# Mutating a helical minibinder against a putative pre-16S rRNA nuclease

The starting design was a 70-residue minibinder directed at a putative pre-16S rRNA nuclease from Actinomycetota. Every structure and binding outcome described here was computed from models of the complex, and none was measured.

Target sequence: MEEKNQQSPTVNGPLMGLDIGKVRIGVALSDLSHILASPHATIMRTSDEGAIDEILQVVREKKVVGIVAGIPKSLKAHNAIAQEQTEEFLDKLAEKTNIQIIGVDERFTTVLAAQQLRALGHDSRSMKSKIDATAAAGILQSYLDSHDHIQ

Starting binder sequence: SREEERRRYREYRAIMRILLIELIVEFREGGISEDELRRRAQEDAEKYFPGYPEYQRIFMNALEYIAFNQ

Backbone model:
Amino acid sequence: MEEKNQQSPTVNGPLMGLDIGKVRIGVALSDLSHILASPHATIMRTSDEGAIDEILQVVREKKVVGIVAGIPKSLKAHNAIAQEQTEEFLDKLAEKTNIQIIGVDERFTTVLAAQQLRALGHDSRSMKSKIDATAAAGILQSYLDSHDHIQ
Amino acid sequence: SREEERRRYREYRAIMRILLIELIVEFREGGISEDELRRRAQEDAEKYFPGYPEYQRIFMNALEYIAFNQ
């Protein structure tokens, strides 16, 4: 690794992206070389504990090695409540897994073209499902593009 | 230099991303076969990453995962 303490995760496995909304959580996964983020699923947030269990089932099934989650920040912010609520959810998630969780500023995330999203989405069942997973893919893709190292 | 290698890889990653998307679109929407997908991917790898077999391998591994294992 080029940085002794900054580079994580470095093992073989996809990264997961999360877009944590009030009622739904968008989930994205990368490939094993961390080149391309793809929408994966939308999880209903009927309870935080249930949603976390579903996230961790995907982590286990897909052998995810790191989680990248968007943090809703604003340059003019009245987003203090949304940020705090998102960070509280991530704290709960962190209590239930050893997987590193990295928060990223949503304001500068990648917007994926419609054609890219169409081609990459396997499990889109509705427009709402596709929208949430799409946002998660944008968050994850932005992270991948700024952490460009060979594994 | 290490910085030069990072810059080169970053540029090639951007190319990989574009090529992967185009290949996957043709596979899922254009209906090309698995063999044709792999053949085109190998052609792209050789064309766009000449002299960088590690980048070619990274590209082909990413394609296989996205198309068949994700």

The binder met the target mainly through helices 1 and 3. Along helix 1, R10, R13 and R17 faced the target's acidic D145 and D148. The binder's M16, L20 and I21 lay against the target loop and strand carrying I35 and L36. Farther along, binder I24 and V25 touched target A119, while binder R28 and E29 reached target H122 and R118, respectively.

On helix 3, A62, Y65 and I66 gathered around target D31, and the binder's terminal Q70 hydrogen-bonded to target L29 and S38. Each trial changed a single residue in the working design, the best sequence up to that point.

## 1. R to E at position 13

R13, on binder helix 1, formed a salt bridge with target D145 and hydrogen bonds to the backbone of H34 and L144. It also lay against target I35, L144 and D148.

The predicted outcome for engagement of the target was a large loss, and the mutation was dropped. The variant could not be placed with confidence. Glutamate cannot replace arginine as a hydrogen-bond donor, and its negative charge was probably repelled by D145 and D148.

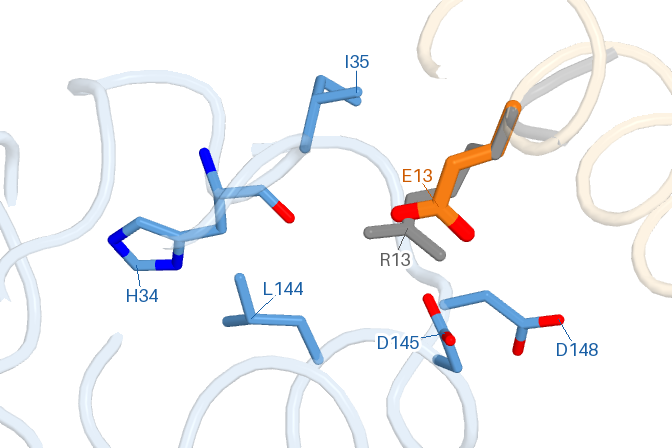
R to E at position 13, overlaid on the earlier pose, with the old side chain gray, the new one orange, and target H34, I35, L144, D145 and D148 blue. Dashes in these pictures mark polar contacts in a single prediction; some don't hold up in repeat predictions, and the text doesn't count them.

## 2. Y to Q at position 65

Y65, on binder helix 3, rested against target D31 and L32.

With glutamine there, the modelled complex seemed more loosely bound, so tyrosine stayed. No reliable arrangement of the two chains emerged. The broad aromatic ring may have covered this loop, especially the hydrophobic L32, in a way that a slimmer polar side chain could not.

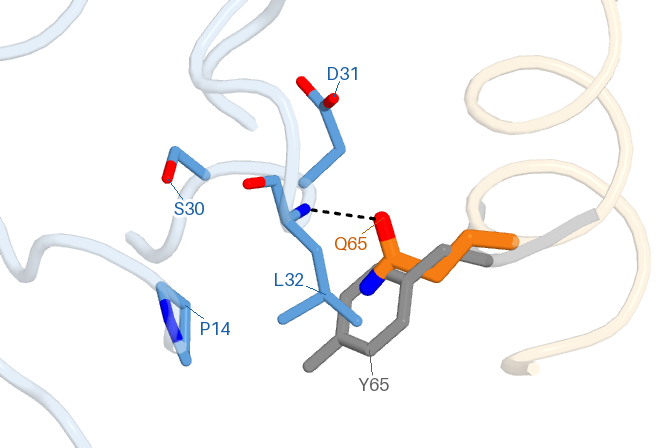
Y to Q at position 65, with target P14, S30, D31 and L32.

## 3. R to T at position 17

R17, on binder helix 1, touched target L36 and made a salt bridge with D145.

The threonine variant was predicted to lose much of its affinity and was set aside. Its position on the target was uncertain. Arginine offers both a long nonpolar stem and a charged tip, and the short, neutral threonine probably served neither L36 nor D145. Threonine is also less favorable in a helix.

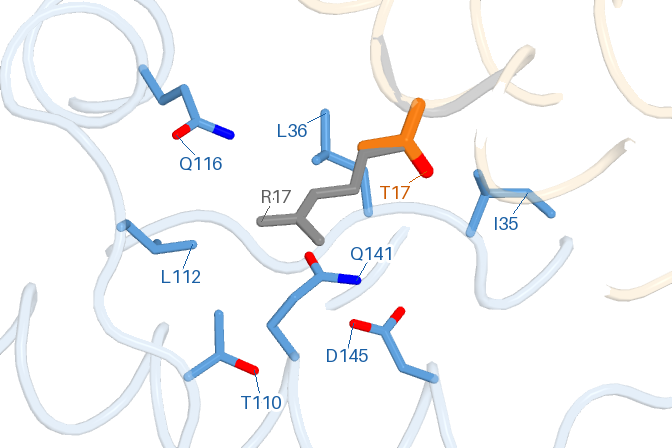
R to T at position 17, overlaid on the earlier pose, with target I35, L36, T110, L112, Q116, Q141 and D145.

## 4. M to W at position 16

M16, on binder helix 1, leaned on target I35.

The computed effect on engagement was a loss, and methionine was retained. W16 still touched I35, but binder R28 lost its hydrogen bonds to target A119 and H122, along with its packing against H122. The rigid, bulky ring may have shifted how the helix sat. However, the same R28 contacts also vanished without a penalty in another variant, so they are a doubtful explanation.

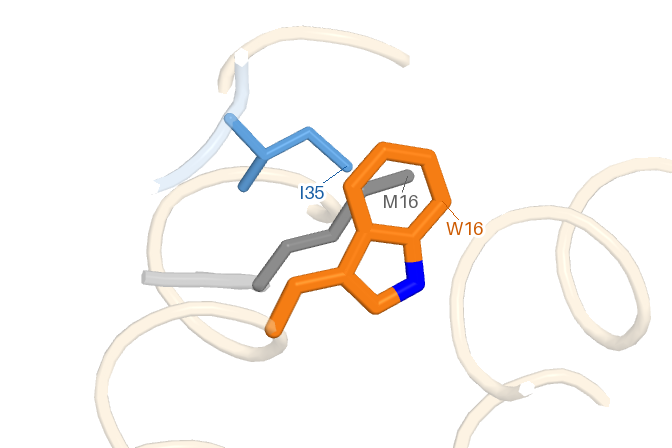
M to W at position 16, with target I35.

## 5. E to D at position 54

E54, on binder helix 3, only grazed target I150.

With aspartate, the modelled complex seemed about as tightly bound, and the working design was left alone. D54 had no persistent contact with the target, and binder R28 lost its hydrogen bond to H122. Shortening a peripheral side chain while keeping its charge apparently cost little.

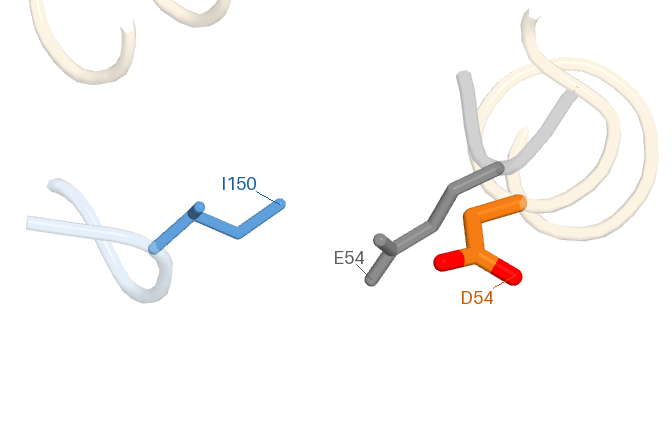
E to D at position 54, with target I150.

## 6. E to D at position 29

E29, near the end of binder helix 1, formed a salt bridge with target R118.

The variant was expected to keep roughly the affinity of the working design and was not adopted. D29 lost the salt bridge and merely brushed target H122, while binder R28 let go of A119 and H122. These interactions therefore seemed to contribute little overall.

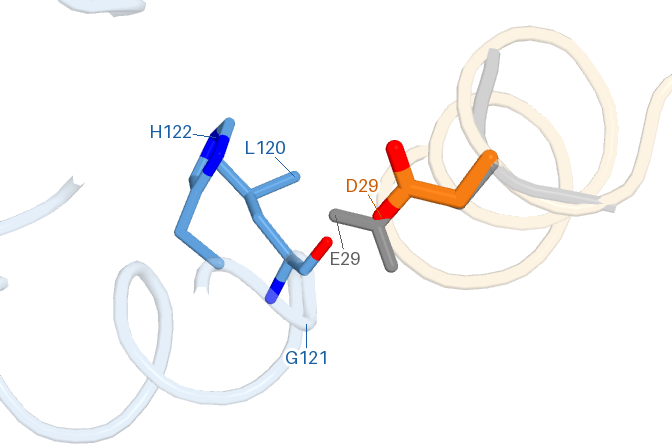
E to D at position 29, with the old binder overlaid on the new pose, beside target L120, G121 and H122.

## 7. Y to K at position 65

This trial put lysine in place of the helix 3 tyrosine that covered target D31 and L32.

The predicted result was weaker engagement, and tyrosine was again kept. The model gave no dependable placement for the variant. Lysine could in principle pair with D31, yet it fell short as glutamine had. Together, the two trials suggested that the ring's flat packing surface mattered more here than a polar or charged tip.

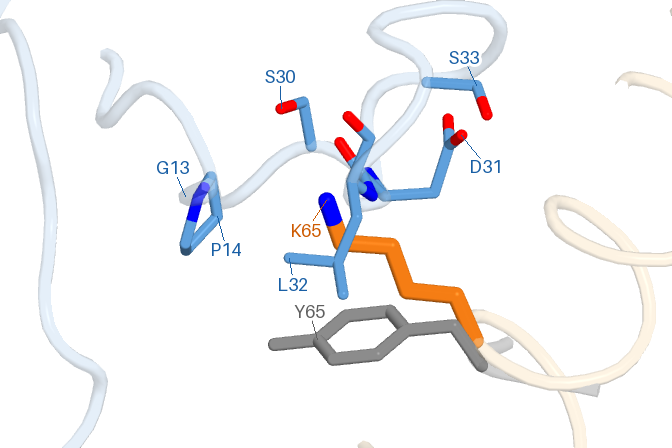
Y to K at position 65, overlaid on the earlier pose, with target G13, P14, S30, D31, L32 and S33.

## 8. R to K at position 6

R6, early in binder helix 1, made only glancing contact with target D148.

With lysine, the complex seemed about as tightly bound in the model, and the mutation was not carried forward. K6 made no lasting target contact. Binder Y9 came away from target D148 and H149, and binder R28 lost its hydrogen bond to H122. This edge of the interface appeared to tolerate a swap that preserved the charge.

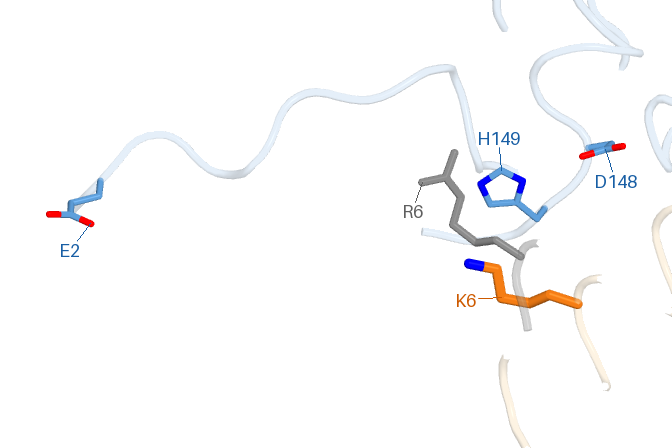
R to K at position 6, with target E2, D148 and H149.

## 9. I to V at position 58

I58, on binder helix 3, sat against target I35 and I150.

The valine variant was predicted to have much the same affinity, so isoleucine remained. V58 kept the contact with I35 but no longer reached I150. The binder's R28 hydrogen bond to H122 and E29 salt bridge with R118 also disappeared. A slightly smaller hydrophobic residue seemed sufficient, which suggested that the I150 contact was dispensable.

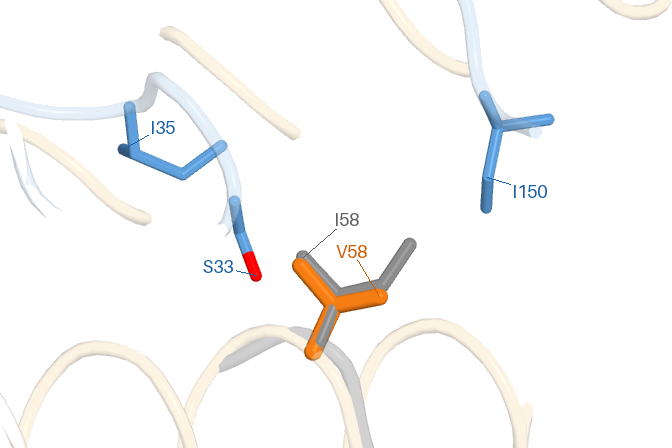
I to V at position 58, with target S33, I35 and I150.

## 10. R to Y at position 13

Tyrosine replaced the helix 1 arginine that paired with target D145, bonded to the backbone of H34 and L144, and touched I35 and D148.

The computed outcome for engagement was a loss, though a smaller one than with glutamate, and R13 stayed. Y13 retained only the packing against I35, while binder Y9 gained a hydrogen bond to the backbone of target H149. A neutral ring presumably avoided glutamate's repulsion but could not supply arginine's charge or its network of hydrogen bonds.

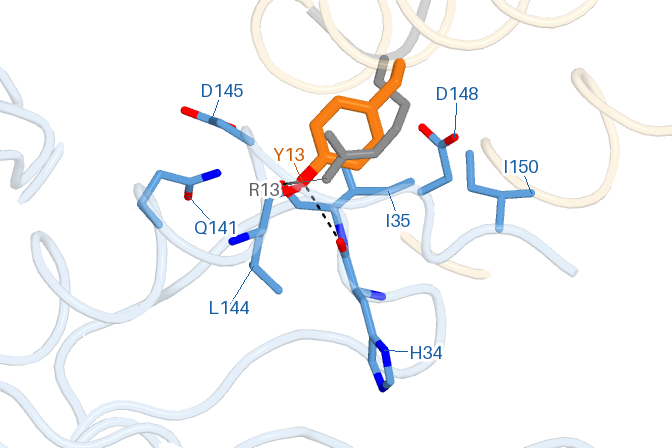
R to Y at position 13, with target H34, I35, Q141, L144, D145, D148 and I150.

## 11. E to Q at position 29

Glutamine replaced the helix 1 glutamate that paired with target R118, keeping its length but removing its charge.

With this mutation, the modelled complex seemed far more tightly bound, and the variant became the working design. Q29 itself only skimmed target H122 and S124, but its neighbors found new partners. Binder V25 now touched target L120, F27 met R125, and R28 lay against D123. R28 gave up its hydrogen bonds to A119 and H122, and binder R13 lost its salt bridge with D145.

Aspartate at this position had also broken the R118 pairing, without any benefit. Removing the negative charge may therefore have been what let the helix end settle against the target loop carrying the acidic D123.

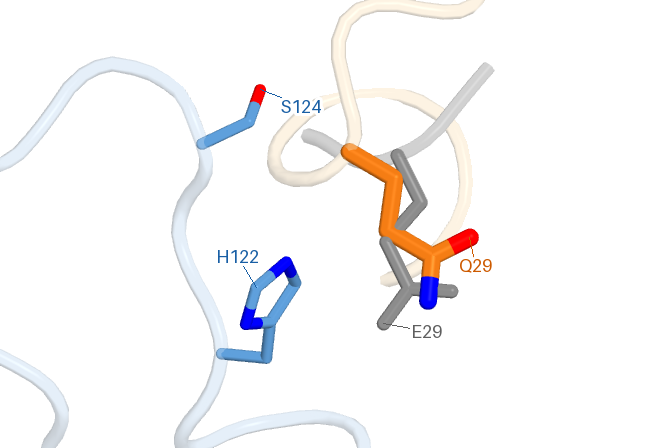
E to Q at position 29, with the old binder overlaid on the new pose, beside target H122 and S124.

## 12. R to H at position 28

In the new working design, R28 on binder helix 1 hydrogen-bonded to the backbone of target L120 and lay against D123. Its own backbone bonded to both the backbone and the side chain of target S124.

The histidine variant was predicted to lose affinity and was discarded. H28 made all the same contacts, so these did not explain the decline.

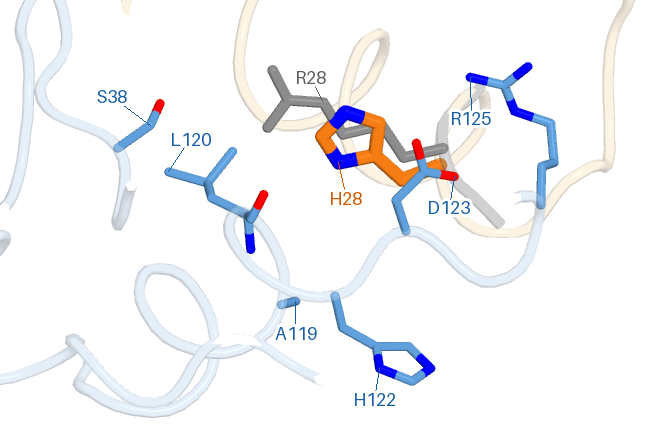
R to H at position 28, with target S38, A119, L120, H122, D123 and R125.

## 13. L to K at position 20

L20, in the middle of binder helix 1, nestled against target I35.

The predicted consequence for engagement was a large loss, and leucine was kept. The variant had no trustworthy bound position. Lysine probably brought a charge into a hydrophobic contact, where shedding its surrounding water would be costly.

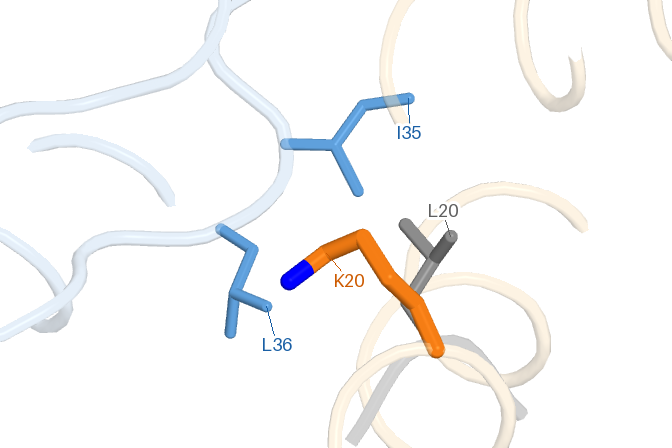
L to K at position 20, overlaid on the earlier pose, with target I35 and L36.

## 14. I to W at position 66

I66, on binder helix 3, fitted against target D31 and L36.

With tryptophan, the modelled complex seemed far more loosely bound, and the mutation was rejected. W66 kept those contacts, spread onto target S30 and S38, and hydrogen-bonded to D31. Binder I58 picked up contact with target I35, and binder R28 formed a salt bridge with D123. However, R28 lost its hydrogen bonds to L120 and S124. The large ring may have wedged the binder away from that loop, outweighing the added local contact.

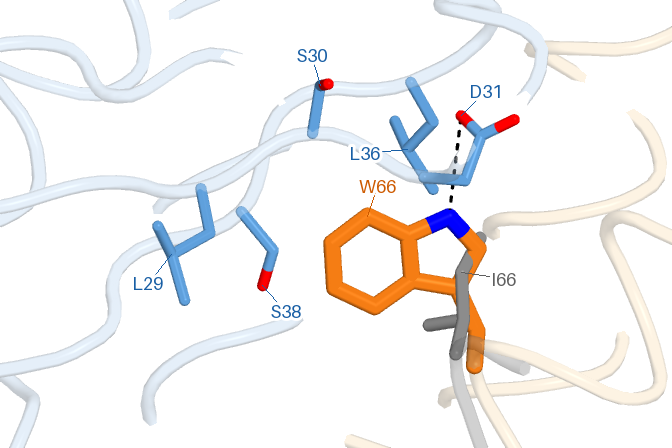
I to W at position 66, with target L29, S30, D31, L36 and S38.

## 15. R to F at position 28

Phenylalanine replaced the helix 1 arginine that touched target D123 and hydrogen-bonded to L120 and, through its backbone, to S124.

The variant was predicted to gain affinity and became the working design, retaining Q29. F28 packed against both L120 and D123 and preserved the backbone bonds to S124. Elsewhere, binder R13 gained a hydrogen bond to the backbone of target S33, while R17 bonded to the backbone of I35 and drew against D145. Since the more polar histidine ring had done worse than arginine, the benefit likely came from placing a hydrophobic surface against L120.

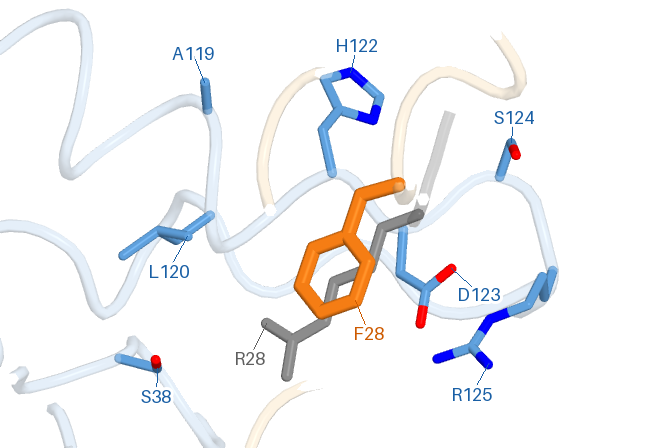
R to F at position 28, with target S38, A119, L120, H122, D123, S124 and R125.

## 16. A to S at position 62

A62, on binder helix 3, sat against target D31.

The computed outcome for engagement was a loss, so alanine stayed. S62 kept the contact and added a hydrogen bond to D31. That bond may not have repaid the cost of burying a hydroxyl group, and serine supports a helix less well than alanine.

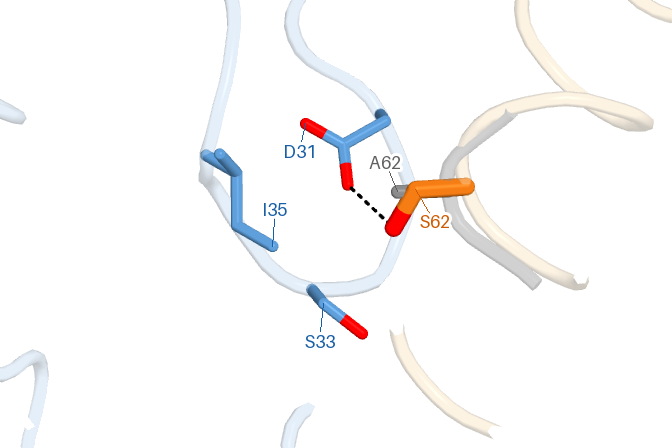
A to S at position 62, with target D31, S33 and I35.

## The final design

The best design overall came from trial 15 and carried two mutations, E to Q at position 29 and R to F at position 28. It was predicted to bind far better than the starting design, and its interface was modelled with confidence.

Final binder sequence: SREEERRRYREYRAIMRILLIELIVEFFQGGISEDELRRRAQEDAEKYFPGYPEYQRIFMNALEYIAFNQ

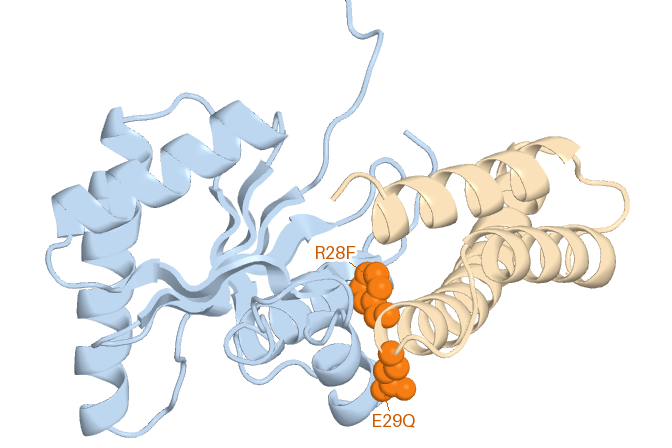
The whole final complex, with the target pale blue, the binder pale orange, and the side chains that differ from the start as orange spheres.

## What this target wants from a binder

The predictions favored arginines at binder positions 13 and 17, facing target D145 and D148 and bonding to the backbone from S33 to I35. Beside them, target I35 was best served by binder L20 and M16. Binder I21, I24 and V25 continued the hydrophobic face toward target L120, though they were never varied.

At the end of helix 1, the models preferred a neutral glutamine at position 29 and a hydrophobic phenylalanine at position 28, with the latter's backbone bonded to target S124. On helix 3, they favored a small alanine at 62, an aromatic tyrosine at 65 and a compact isoleucine at 66, all around target D31. Positions 6, 54 and 58 tolerated conservative swaps.

The predictions argued against replacing either key arginine with the acidic or neutral residues tried, putting a charge at position 20, or fitting tryptophan into position 16 or 66. Extra hydrogen bonds to target D31 did not bring better predicted binding, whereas a closer fit to the target stretch from L120 to R125 accompanied both gains.